# Side-chain swaps in a minibinder against MsrA

Our target is peptide methionine sulfoxide reductase MsrA from Vesicomyosocius okutanii subsp. Calyptogena okutanii.

Target sequence: MQTAYFSGGCFWCVEAIFQRIVGIIKLTSGYCNGNTSNPTYQDICLGVTGHAEVVKIEFDEFKISFKVLLDIFFEIHNPTTLNQQGNDRGTQYRSAIFYINNKQQLQAINMINLMSDNIVTQVTKLDCFYPAEDYHQNYFNNNLSKPYCQMLIRPKLDKYFSQ

Starting binder: MKKFKDLSPDGRLLVHEIFMANFGQMGFLILKQYTKKGGDPYALVARLEKGDEDALEIFLELMMENVEDLSSDFADFVKKQFMQ

Here is the predicted structure of the unmutated complex.
Amino acid sequence: MQTAYFSGGCFWCVEAIFQRIVGIIKLTSGYCNGNTSNPTYQDICLGVTGHAEVVKIEFDEFKISFKVLLDIFFEIHNPTTLNQQGNDRGTQYRSAIFYINNKQQLQAINMINLMSDNIVTQVTKLDCFYPAEDYHQNYFNNNLSKPYCQMLIRPKLDKYFSQ
Amino acid sequence: MKKFKDLSPDGRLLVHEIFMANFGQMGFLILKQYTKKGGDPYALVARLEKGDEDALEIFLELMMENVEDLSSDFADFVKKQFMQ
């Protein structure tokens, strides 16, 4: 079992996509690499802590590689807008890969170098990871009938997984 | 423009879910626009997190009043759901 940390916008949507990928063991949404300890939800919401919204991905490296996770990550968000995802402004929405070892760092840098010059994704060593509130965990699966899941998350899943 | 109290239960829930899902865009809107009205953005966010209906009404009004500052896809969604 290995662990990856990706930041690419709203973690409800990132979680919903990754949790449907074969080889994923567990996902935990949270915050990392900011300037405060034990950030409150209110501080994160207002964008004053420097923490990124991040998904911690525990995966079976014999079923899915870190390189394939990187492929998925870059497909499902816009990596070209500094400290922004769509119109979500703030450092918490930055495109980032928080590596936990030198192999992850090198694989991330190599993939970015093969992409276009306008990729702004940060490749930075993971600092402290703070899990988000229980409300945020497994949000899509626990809230399938709710309007946000039906109107906003499900269309994104259908687009990504449709064949 | 729709008033919060005239929304269906699902419409009211959607306003709360929009806040909970869209941290940056909504936080920026609250921090900038609610402060201009003399409001305390930290107090509003704390109430919004809890689903306080008076706070959700304020938040819905902020979104509609500033809809052109939202991303175009999200602005279109807000207009469709709450402004027509």

Every structure and every change in binding here is computed, and none is confirmed by measurement.

## 1. L13H

Should the binder carry L13H, its predicted affinity falls below that of the parent, our best design so far. This swap in helix 1 trades a hydrophobic leucine for a more polar ring. Neither design can be placed reliably on the target, so contacts offer no explanation. We keep L13.

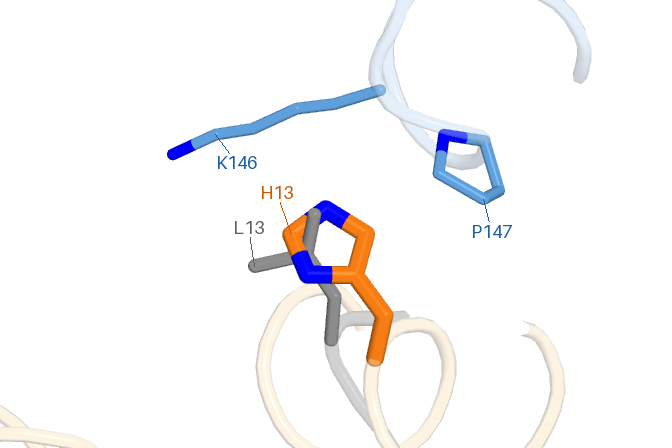
Binder swap L13H, with the old side chain in gray, the new one in orange and target residues K146 and P147 in blue. The close-ups each come from a single predicted structure, whose polar contacts are dashed; a bond that most other predictions lack is treated as absent in the text.

## 2. L14M

Next door, L14M is predicted to make the design bind worse. Methionine is still hydrophobic, though unbranched and more flexible. Shape may matter here, but without a trustworthy pose for either design, that is a guess. L14 stays.

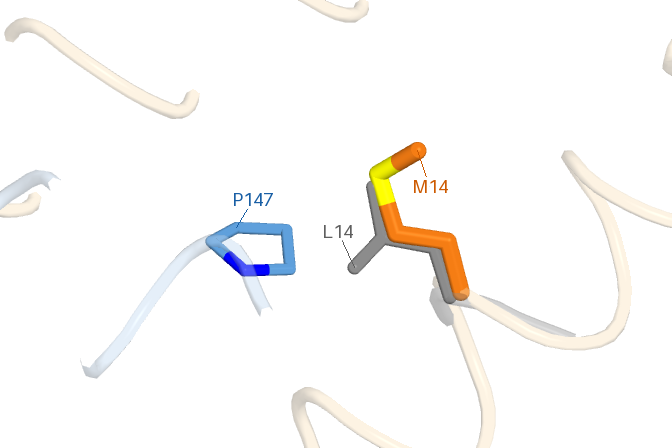
Binder swap L14M near target P147, with the parent laid onto the new pose.

## 3. Y42R

In the binder's helix 3, Y42R is expected to disfavor binding. An aromatic ring gives way to a long, positively charged side chain. Both poses are again uncertain, so we cannot say what either residue touches, and we keep the parent.

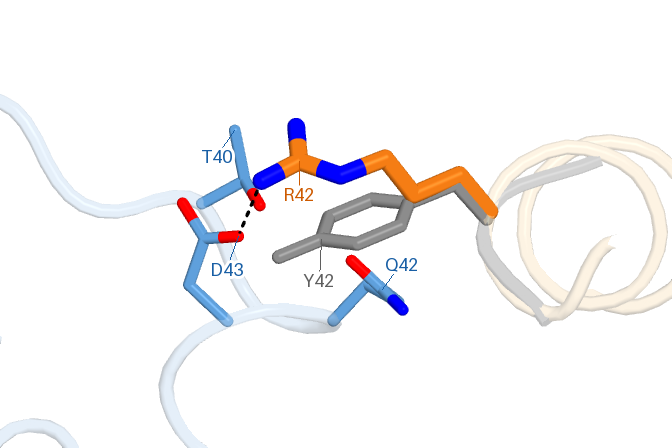
Binder swap Y42R near target T40, Q42 and D43, with the parent laid onto the new pose.

## 4. Y42K

Against the parent, Y42K likely loses on predicted binding. Two positive residues have now fared worse than tyrosine, which hints that this position prefers a ring or dislikes the charge. We have no dependable structure to check that against. Y42 stays.

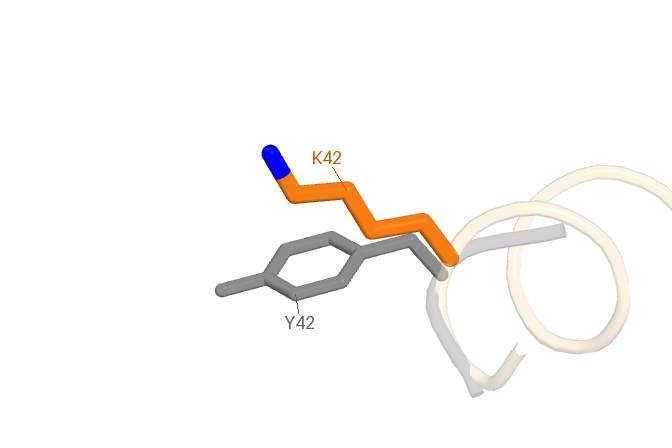
Binder swap Y42K, with no target residue close enough to draw.

## 5. L13E

Variant L13E is modelled as a weaker binder, and its placement is as unsettled as the parent's. Since both histidine and negatively charged glutamate trail leucine, we might infer that binder position 13 needs a hydrophobic side chain. The starting design remains the parent.

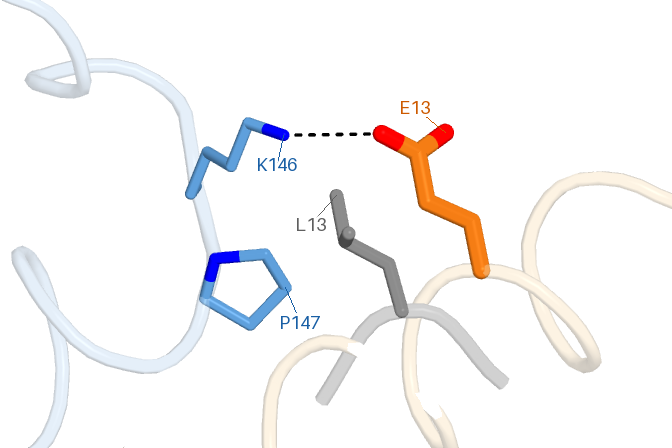
Binder swap L13E beside target K146 and P147.

## 6. F23P

With F23P, the computed interface is likely better than the parent's. We also have a credible pose, in which binder P23, at the start of helix 2, rests against target Y41, I44 and E53.

Why might proline help? Its ring restricts the backbone and is well tolerated in the first turn of a helix. It may steady this corner while offering a compact surface to the target's tyrosine and isoleucine. We have no reliable phenylalanine contacts to compare, so this remains an inference. F23P is carried forward.

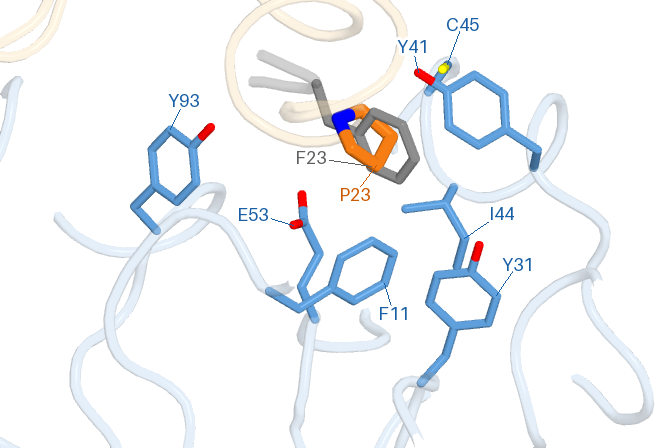
Binder swap F23P among target residues including Y41, I44, C45 and E53.

## 7. G24M

Should the binder also carry G24M, its affinity is predicted to rise. In the parent, this helix 2 glycine offers only a backbone hydrogen bond to target E53. Methionine keeps that bond and adds packing against target I44, A52 and E53. The likely benefit is that a flexible, hydrophobic side chain covers surface that glycine leaves bare. This design becomes the parent.

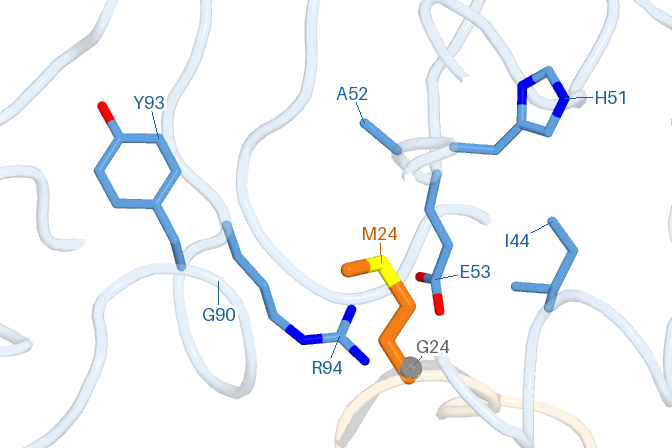
Binder swap G24M among target residues including I44, A52, E53 and G90.

## 8. L31K

Farther along helix 2, L31K makes the design bind far better in the prediction. Leucine only grazes target L46. Lysine donates a hydrogen bond to that residue's backbone and forms a salt bridge with D88, in a target loop. Its long chain and charged tip seem to suit a spot with polar partners that leucine cannot use.

Notice that contacts also appear elsewhere: binder M24 now meets target G90, and binder F28 meets target Q85. The lysine may help seat the whole helix. We carry L31K forward with F23P and G24M.

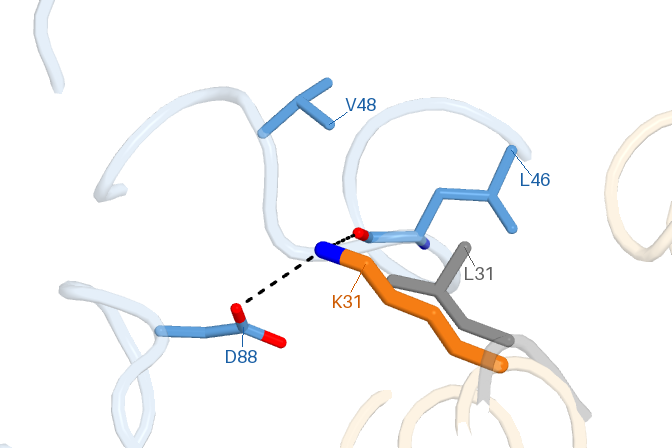
Binder swap L31K beside target L46, V48 and D88.

## 9. F77V

Within the binder's helix 5, F77V has a roughly neutral influence on predicted binding. Phenylalanine lies against target M151 and L152, while the smaller valine reaches only L152. Meanwhile, binder D73 gains a salt bridge to target K156, and binder F74 settles against target Y148. Those gains may offset the lost packing. With no clear advantage, we keep F77.

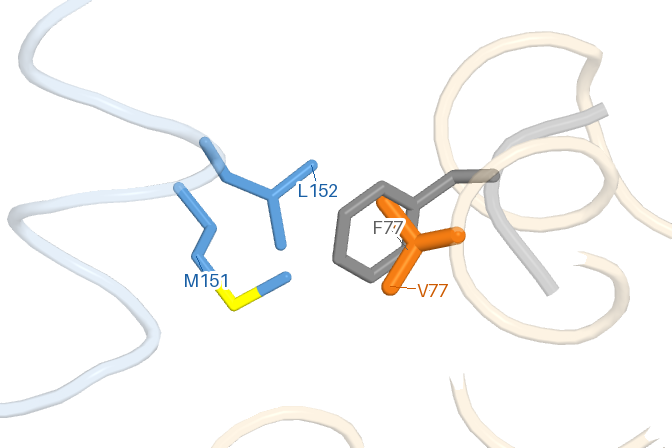
Binder swap F77V beside target M151 and L152.

## 10. F28S

Against the parent, F28S likely ties on modelled binding. The phenylalanine, in helix 2, covers target loop residues Q85 and G86, whereas serine merely brushes target C45. Binder P23 also picks up packing on that cysteine. Either this compensates, or the ring contributes little to begin with. The parent is unchanged.

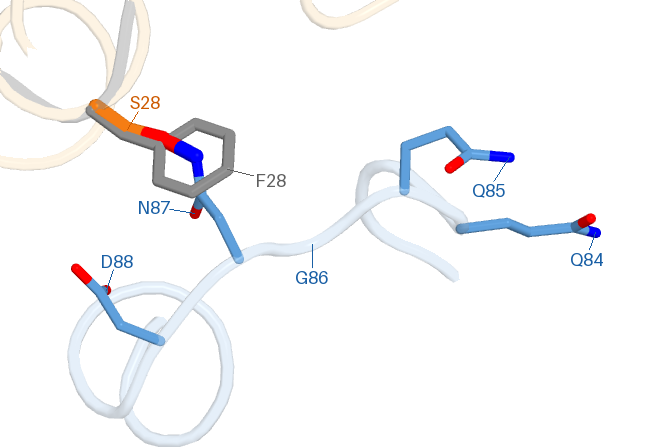
Binder swap F28S beside the target stretch from Q84 to D88.

## 11. A21G

Variant A21G is predicted to be a severely compromised binder. In the parent, this alanine at the end of helix 1 tucks its methyl group against target W12 and Y148. With glycine, we no longer get a reliable pose at all.

How could one methyl matter so much? Glycine removes the packing against those aromatic rings and also loosens the backbone, and either effect could unsettle the interface. We keep A21.

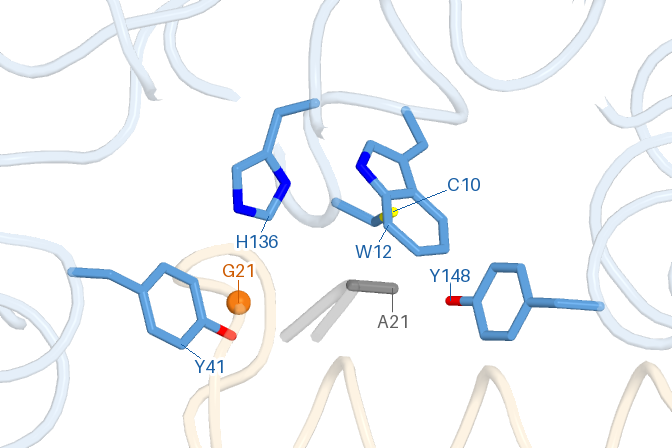
Binder swap A21G laid onto the parent's pose, near target residues including W12, Y41 and Y148.

## 12. Q25A

With Q25A, the predicted interface is likely far worse than the parent's. This helix 2 glutamine makes only glancing contact with target R94, yet the alanine design has no convincing placement. The contacts do not explain a loss that large, and Q25 stays.

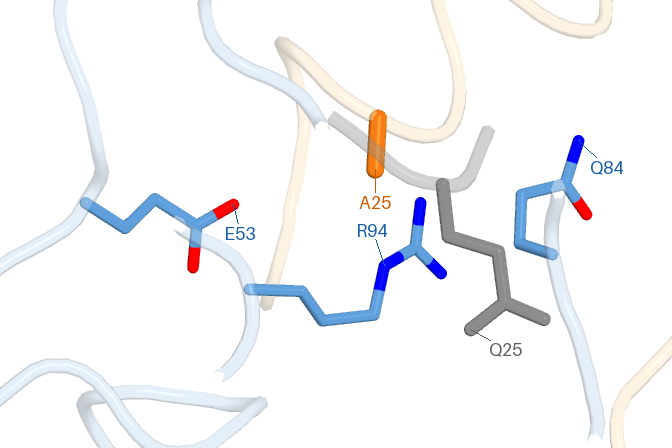
Binder swap Q25A laid onto the parent's pose, near target E53, Q84 and R94.

## 13. M24W

Should the binder carry M24W, its expected affinity falls sharply. The parent's methionine nestles against target A52, E53, G90 and T91, with its backbone hydrogen-bonded to E53. With tryptophan, the pose becomes uncertain. A plausible reading is that the bulky, rigid ring cannot fit where methionine bends into place. We keep M24.

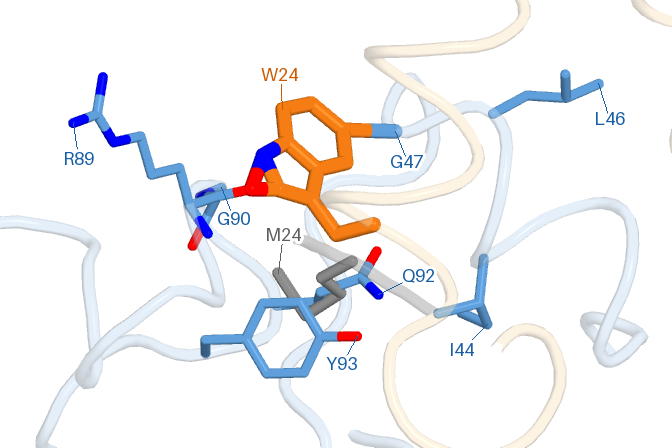
Binder swap M24W near target residues including I44, G90 and Y93.

## 14. M24S

At the same position, M24S makes the design bind far worse in the model. Serine retains the backbone hydrogen bond to target E53 and adds a side-chain one, along with packing and a backbone bond to target Y93. But methionine's packing is gone. Binder E17 also loses its packing on target W12, and binder F28 leaves target Q85.

Binder E49 does move away from the like-charged target E133, but neither that nor the new bonds appear to make up the difference. Methionine outranks glycine, tryptophan and serine, which suggests a need for hydrophobic bulk of moderate size. The parent stands.

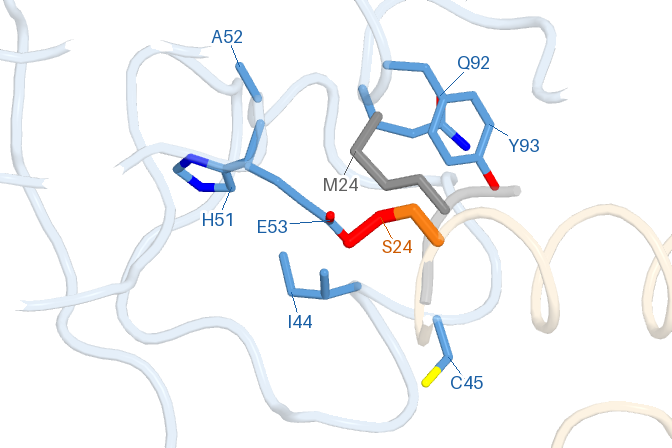
Binder swap M24S among target residues including A52, E53 and Y93.

## 15. D69A

In the binder's helix 4, D69A is predicted to disfavor binding strongly. Neither aspartate nor alanine holds a consistent contact with the target, yet the interface shifts. Binder M24 loses target G90, binder F28 trades target Q85 for Q92, and binder Q25 and S71 come to rest on target Y93.

The aspartate may support the binder's own shape or orientation, though its contacts cannot tell us. We keep D69.

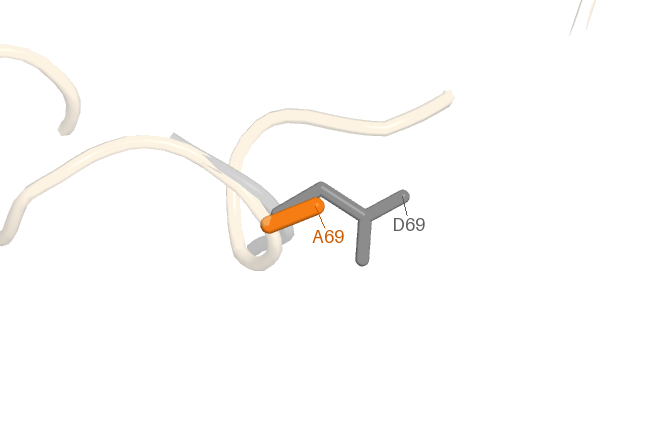
Binder swap D69A, with no target residue near enough to show.

## What this target wants

Our best design carries F23P, G24M and L31K, and its predicted binding is far better than that of the starting binder.

Final binder: MKKFKDLSPDGRLLVHEIFMANPMQMGFLIKKQYTKKGGDPYALVARLEKGDEDALEIFLELMMENVEDLSSDFADFVKKQFMQ

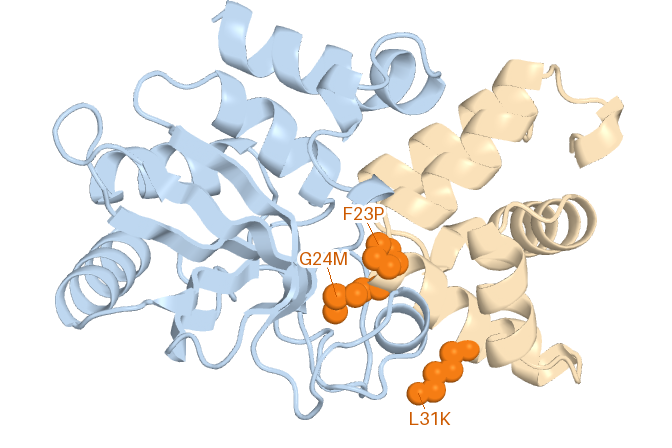
The whole final complex, with the target in pale blue, the binder in pale orange and the side chains that differ from the start as orange spheres.

On the binder's helix 2, the predictions favor a compact proline at 23 against target Y41 and I44, a flexible hydrophobic methionine at 24 against target A52, E53, G90 and T91, and a lysine at 31 that reaches target D88 and the L46 backbone.

Helix 1 presents a largely hydrophobic face in the model. Binder L13 and L14 lie around target P147, while binder I18, F19, M20 and A21 meet an aromatic patch that includes target W12, Y41 and Y148. Binder E17 and the loop residue N22 add hydrogen bonds there. On helix 3, binder Y42 rests on target L46, which may explain why tyrosine is preferred. Binder positions 28 and 77 also touch the target, but each accepts the smaller residue tried.

The predictions argue against polar residues at binder position 13, methionine at 14 and positive charge at 42. They argue most strongly against glycine at 21, tryptophan or serine at 24, and trimming Q25 or D69 to alanine, however little those two seem to touch the target.